Tuning a minibinder against a bacterial KaiB domain protein

The target was a bacterial protein containing a KaiB domain. Its binding site spread across exposed strands, the helices beside them and the connecting loops, mixing hydrophobic patches with charged side chains.

Target sequence: MNEPSSTTGFEAALRDRAQQAYVLRLYVVGLTPASQRAIMRLREICEQHLAGRYQLEVIDIHLQPELAAEADIIATPTLLRLLPEPVVRIVGDLADNHRVLVGLDLRPDE

The starting binder, 76 residues long: SYVLGMKVLTEEEVKEIFERKKQFILNSNYSEKIKRIMIRELEKMLERQLKAYEKGRKVAVTLDEYGNFAPIALPP

Computed backbone of the complex, before any changes:
């Protein structure tokens, strides 16, 4: 007698990973062309990998400089992953898709 | 109007979208711990956007059918 429970367990594990929530915050300095590219690239990654399960805020510290001190931001761009735990900071060149995907614990070719 | 593929909204529209997102989180299958964290961060997000409106700035938001969004305050 073949049990489907192992297949069902595998499918349930896949669904649980797909339900993991992401809370993200991106700090930039002004809406320069470089900042706009970083925002658009991050949104593309989120829509491709995290559709339906992410929450992203973009903070321009030119407009709200007190927020950089509050979050101890010392360089921009900085991507802060608040969820899933643990908190991760990805500093610097966010045009490098691989760095972003690794920092978000996402797989680039899947 | 649109910025970065995001719709520029009035303060009232932003409040409505944040409330819809809050309801999406509350009705989700996330754990209660995760819901509390997400709602706390959502409320901080709203406070920051409302302060932008106090300073005469605009806010652009994307919200899709999954409740995702990326708000950003715009320069005046």
């Amino acid at each position: 007698m073949n049990e489907p429970s192992s297949t069902t367990g595998f499918e349930a594990a896949l669904r649980d990973r797909a339900q993991q929530a992401y809370v993200l915050r991106l700090y930039v300095v002004g809406l320069t062309p470089a900042s706009q590219r970083a925002i658009m690239r991050l949104r593309e990654i989120c829509e491709q990998h995290l559709a339906g399960r992410y929450q992203l805020e973009v903070i321009d510290i030119h407009l709200q400089p007190e927020l950089a001190a509050e979050a101890d931001i010392i360089a921009t761009p900085t991507l802060l992953r608040l969820l899933p735990e643990p908190v991760v900071r990805i500093v610097g060149d966010l045009a490098d898709n691989h760095r972003v995907l690794v920092g978000l614990d996402l797989r680039p070719d899947e | 109007s649109y910025v970065l593929g995001m719709k520029v909204l009035t303060e009232e529209e932003v409040k409505e979208i944040f409330e819809r997102k809050k309801q999406f989180i509350l009705n989700s299958n996330y754990s209660e711990k995760i819901k509390r964290i997400m709602i706390r961060e959502l409320e901080k997000m709203l406070e920051r956007q409302l302060k932008a409106y106090e300073k005469g700035r605009k806010v652009a938001v994307t919200l899709d059918e999954y409740g995702n969004f990326a708000p950003i305050a715009l320069p005046p």

All structures and binding effects described here were computed, and none was checked by experiment. Each variant was built on the running best and compared with it, and every mutation was in the binder.

The first variant, Lys33Glu + Asn68Ser + Ile72Met, was a far poorer predicted binder than the start. The model found no reliable placement for it. Lys33 had formed a salt bridge with target Glu85, which a glutamate might repel. Asn68 had rested on target Gly52 and Tyr54, and Ile72 on Leu31 and Val58, so several losses were possible.

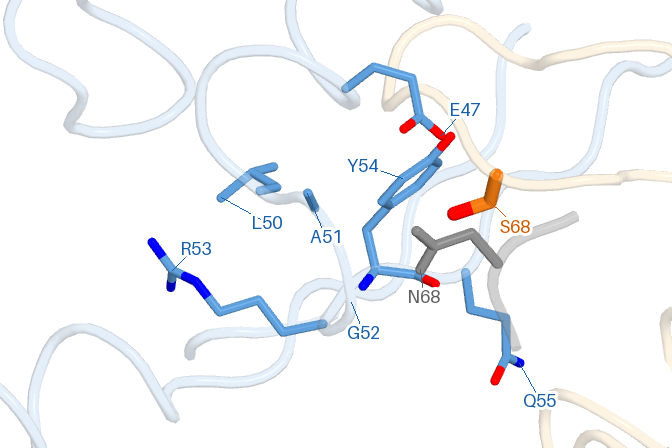
Asn68Ser, laid onto the earlier pose near target Gly52 and Tyr54, with the old side chain gray, the new one orange and target residues blue. Here and below, any dashes link polar atoms that lie close in one sampled model; some don't hold up in repeat predictions, and the text doesn't count them.

Arg57Tyr gave a better predicted binder and became the running best. The arginine, in a binder loop, had leaned on target Leu63. Tyrosine kept that contact and added a hydrogen bond to the leucine's backbone. A ring with a polar tip plausibly suited a spot offering both a greasy side chain and exposed backbone.

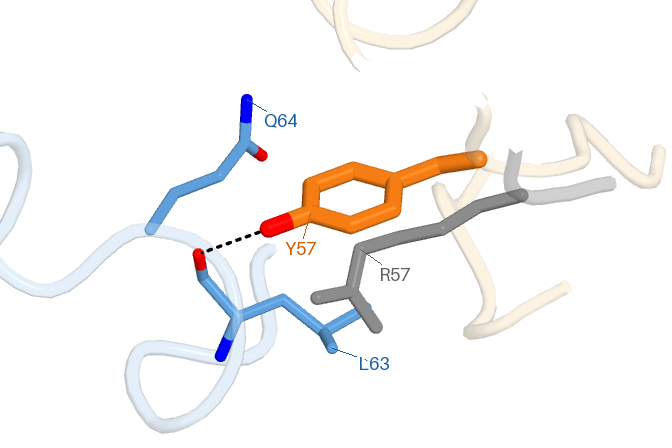
Arg57Tyr beside target Leu63 and Gln64.

Asn68Ser alone left predicted binding about the same. The shorter side chain, on the binder's second strand, still touched target Tyr54 but no longer Gly52, and binder Lys21 lost its hydrogen bond to the Tyr54 backbone. This tolerance suggested that the first variant's trouble lay with its other mutations.

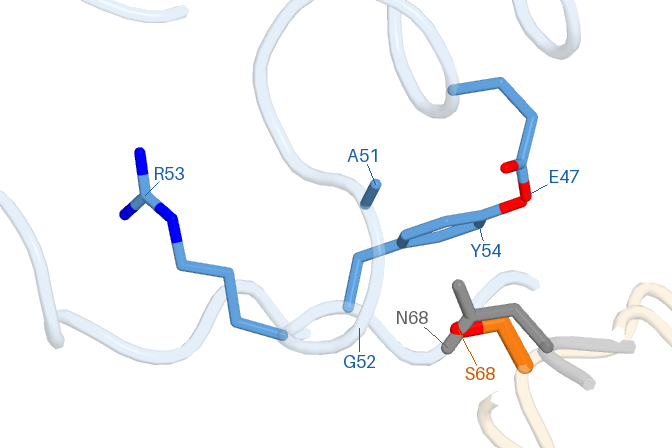
Asn68Ser near target Gly52 and Tyr54.

Leu4Gly + Arg48Met + Tyr66Phe was a much poorer predicted binder, with no dependable pose. Leu4 had packed against target Gln36 and Ile39, and Tyr66 against Ala51. Arg48, on the binder's second helix, had lain on target Leu67 and paired with Glu57, despite the like charge of Arg25 nearby. Methionine could not form that salt bridge, though losing the leucine side chain might also have mattered.

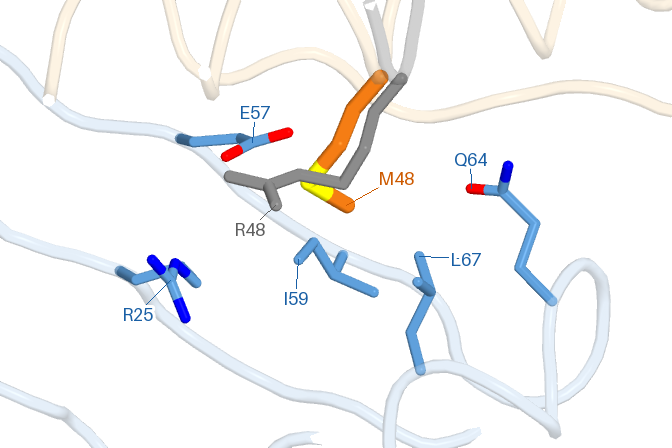
Arg48Met, laid onto the earlier pose near target Arg25, Glu57 and Leu67.

With Leu4Phe + Lys21Arg + Thr62Tyr, predicted binding hardly moved. Phe4 kept the contact with target Gln36 and the backbone hydrogen bond to Arg43, trading Ile39 for Leu31. Tyr62 packed on target Arg43 and hydrogen-bonded to Glu47, while Arg21 lost the lysine's bond to Tyr54. Gains and losses may have cancelled.

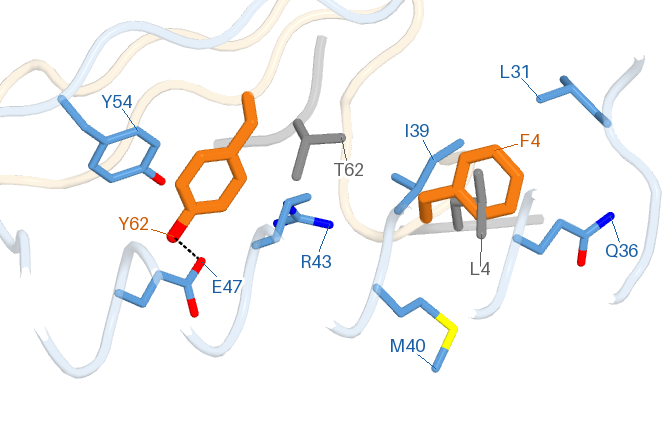
Leu4Phe and Thr62Tyr among target Leu31, Gln36, Arg43 and Glu47.

Lys21Arg + Ile34Leu + Thr62Ala was likewise a comparable predicted binder. This time Arg21, on the first helix, held the target Tyr54 backbone and also hydrogen-bonded to Gln55. Leu34 covered target Leu83 as isoleucine had, and Ala62 only grazed Arg43. Binder Met38 lost its bond to Gln55 and Lys33 its salt bridge, so neither appeared indispensable.

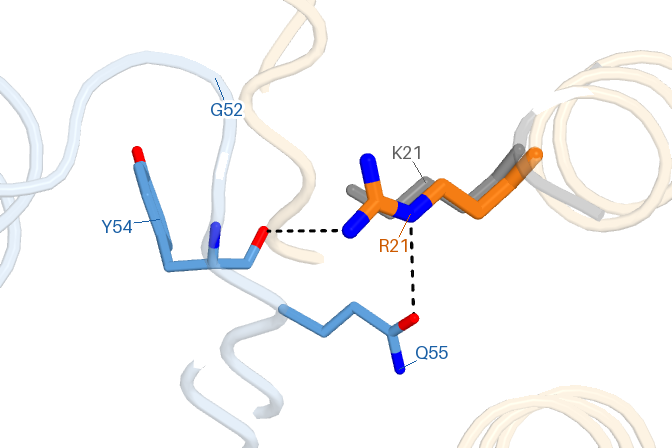
Lys21Arg beside target Tyr54 and Gln55.

Met38Val + Arg48Tyr + Pro75Asn made a far poorer predicted binder. It could not be docked with confidence. Met38 had packed on target Ala21 and Pro75 on Leu63, contacts that a shorter valine and a polar asparagine might fill badly. The charge facing target Glu57 was gone again too, but no single cause could be separated.

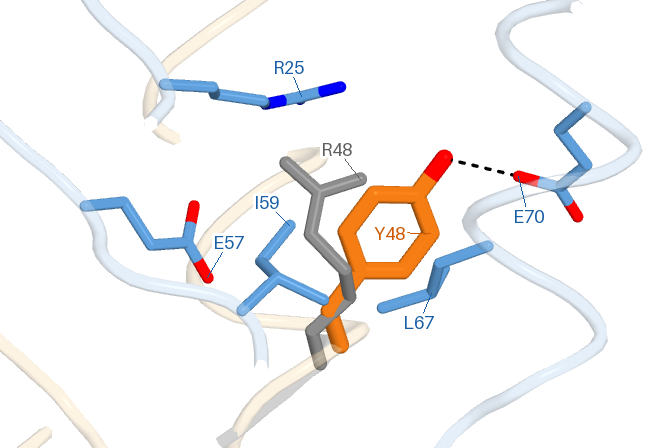
Arg48Tyr near target Arg25, Glu57 and Leu67.

Leu4Asn + Glu41Ala + Tyr57Met was a poorer predicted binder. Asn4 retained only target Gln36, losing Ile39 and the backbone bond to Arg43. On the second helix, Ala41 still touched target Val23 but gave up Leu82 and the salt bridge with Arg25. Met57 packed on target Leu63 and Gln64 without tyrosine's hydrogen bond. Each mutation removed something potentially useful.

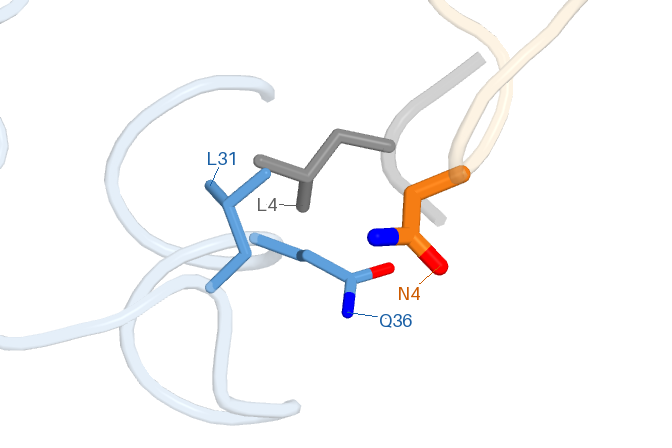
Leu4Asn near target Leu31 and Gln36, with the old binder laid onto the new pose.

Leu42Ala made little difference to predicted binding. Both side chains merely brushed target Gln55, suggesting that this helix position contributed little directly. Binder Gln49 lost a hydrogen bond to target Glu57, and Tyr66 its contact with Ala51, at no evident cost.

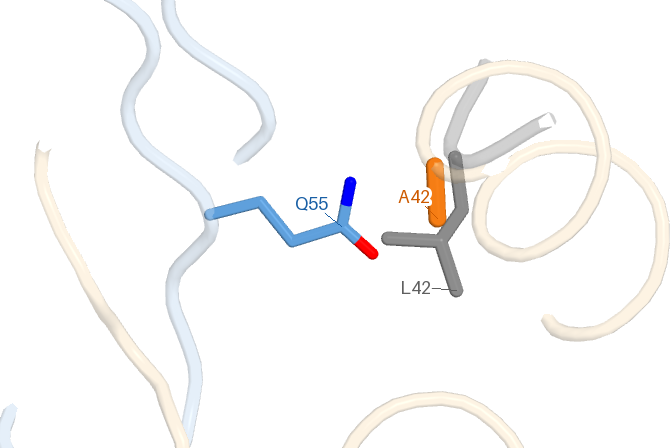
Leu42Ala beside target Gln55.

Glu41Gly + Arg48His + Leu74Val yielded a poorer predicted binder. Gly41 lost target Val23, Leu82 and Arg25, and glycine also tends to destabilize helices. His48 stayed on target Leu67 and Glu57, with a hydrogen bond replacing the salt bridge, while Val74 remained peripheral. Binder Leu4 and Lys21 lost hydrogen bonds too. New bonds from binder Lys44 to target Glu70 and Lys55 to the Leu63 backbone apparently did not compensate.

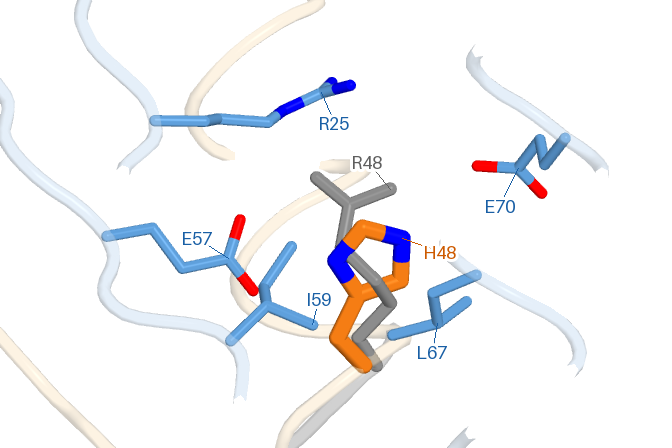
Arg48His near target Arg25, Glu57 and Leu67.

Thr62Asn was neither a better nor a poorer predicted binder. On the binder's first strand, threonine had scarcely reached target Arg43, whereas asparagine packed against it and formed a hydrogen bond. An exposed polar contact competes with water, which might explain the lack of benefit.

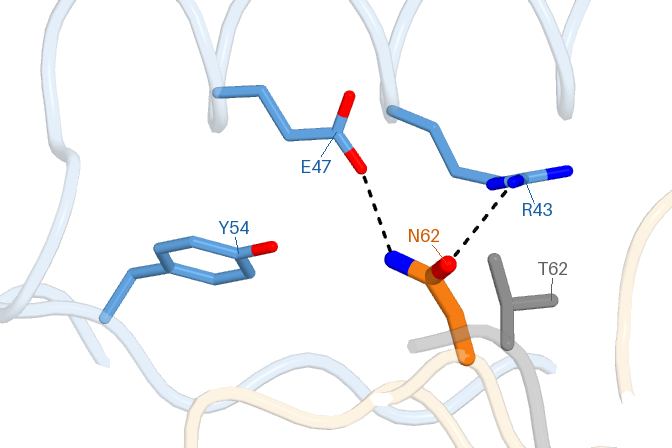
Thr62Asn near target Arg43, Glu47 and Tyr54.

Lys33Gln + Ile34Arg + Ile72Tyr proved a far poorer predicted binder. Gln33 had no lasting target contact, and Arg34 only skimmed target Leu83, where isoleucine had packed. Tyr72 extended from target Val58 to Leu31 and Ile39. Putting a charge on the hydrophobic Leu83 patch was a plausible cause, although the tyrosine's extra bulk could not be excluded.

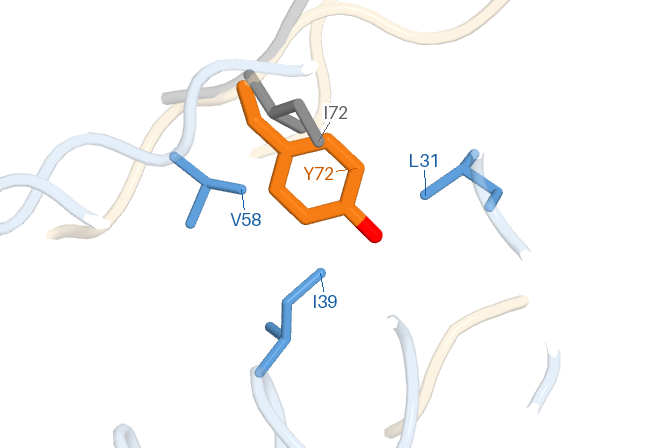
Ile72Tyr among target Leu31, Ile39 and Val58.

Ile37Val + Arg48Gln + Tyr66Glu was also a much poorer predicted binder, lacking any trustworthy pose. Valine shortened a side chain that had covered target Leu83, glutamine removed the charge opposite Glu57, and glutamate replaced the ring on Ala51. Every replacement of Arg48 had accompanied a decline, though always alongside other mutations.

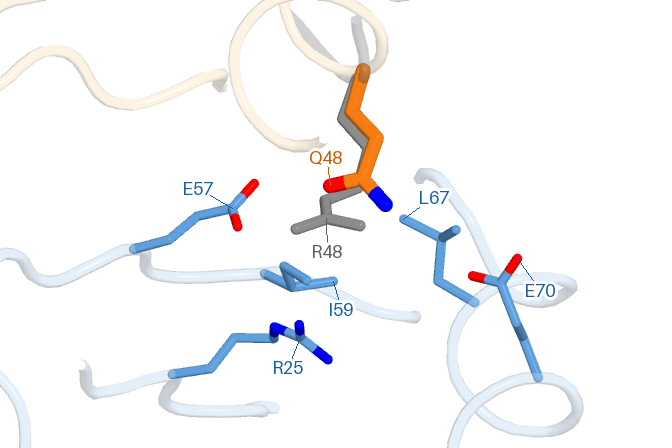
Arg48Gln, laid onto the earlier pose near target Arg25, Glu57 and Leu67.

Leu42Phe + Pro71His + Leu74Ile roughly matched the running best as a predicted binder. Positions 42 and 74 stayed at the fringe. Pro71 had paired its backbone with target Val58. Histidine, which has the backbone NH that proline lacks, also paired with Leu56 and packed on Glu57. The contacts did not explain why this brought no gain.

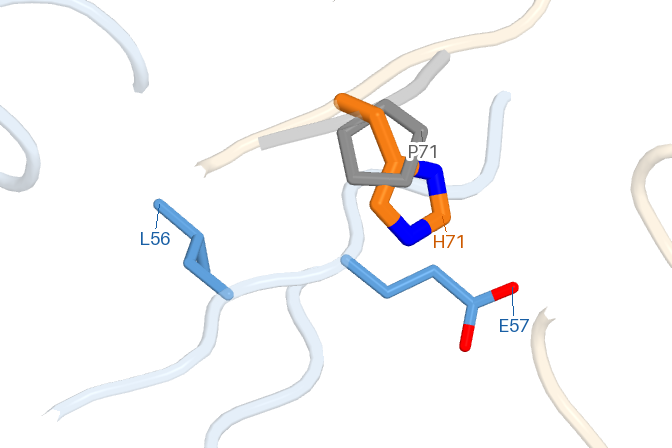
Pro71His beside target Leu56 and Glu57.

For Leu63Met + Asp64Glu + Asn68Gln, predicted binding was essentially unchanged. Binder Met63 just reached target Arg43, Glu64 lost a faint contact with Tyr54, and Gln68 kept Tyr54 while releasing Gly52. As with serine earlier, position 68 seemed forgiving.

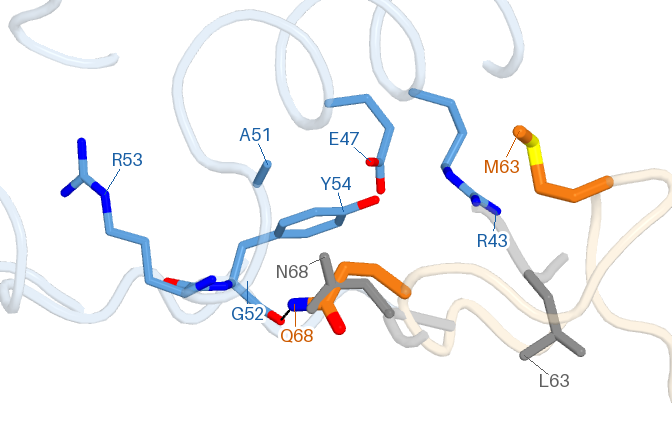
Asn68Gln and Leu63Met near target Arg43, Gly52 and Tyr54.

Ala70Ile + Pro71Val + Ala73Val was a better predicted binder and became the running best. On the binder's second strand, Ala70 had touched only target Leu56, while isoleucine also reached Arg43 and Tyr54. Val71 paired its backbone with target Leu56 and Val58 and packed on Glu57, and Val73 settled against Gln64. Binder Phe69 gained backbone pairing with Leu56 as well. These beta-branched side chains favor strands and may have firmed up the pairing while filling space. Histidine had made the same contacts at position 71 without a gain, so those alone probably did not account for the result.

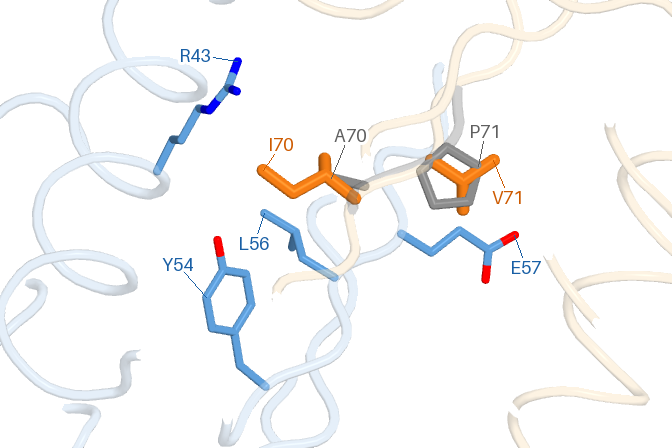
Pro71Val and Ala70Ile against target Arg43, Tyr54, Leu56 and Glu57.

The overall best design carried Arg57Tyr + Ala70Ile + Pro71Val + Ala73Val. It was a far better predicted binder than the start, with a confidently modeled interface.

Final sequence: SYVLGMKVLTEEEVKEIFERKKQFILNSNYSEKIKRIMIRELEKMLERQLKAYEKGYKVAVTLDEYGNFIVIVLPP

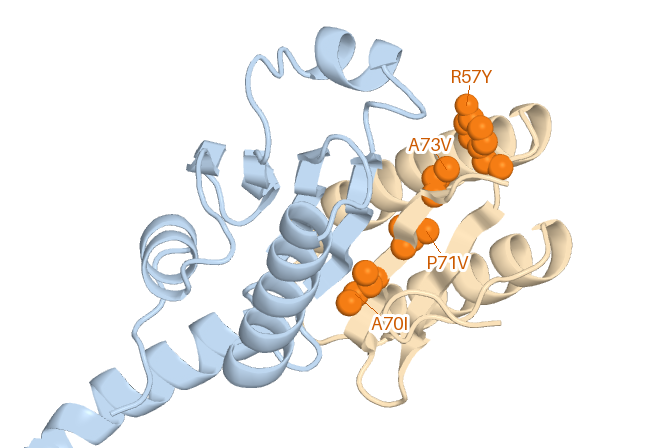
The final complex, with the target pale blue, the binder pale orange and side chains that differ from the start as orange spheres.

The predictions favored a binder strand paired with the backbone of target Leu56 and Val58, carrying branched hydrophobic side chains at binder positions 70 to 73. They also favored tyrosine at binder position 57, packing on target Leu63 and bonding to its backbone, the only improvement traced to a single mutation.

On the second helix, the favored pattern was aliphatic side chains at binder positions 34 and 37 over target Leu83, with Glu41 facing target Arg25 and Arg48 facing target Glu57. Binder position 4 did best with a large hydrophobic residue near target Gln36. These preferences were inferred from combined mutations, as were the changes to avoid: removing either of those helix charges, placing a charge against Leu83, or making position 4 small or polar. Binder positions 42, 62 and 68 accepted varied side chains with little predicted effect.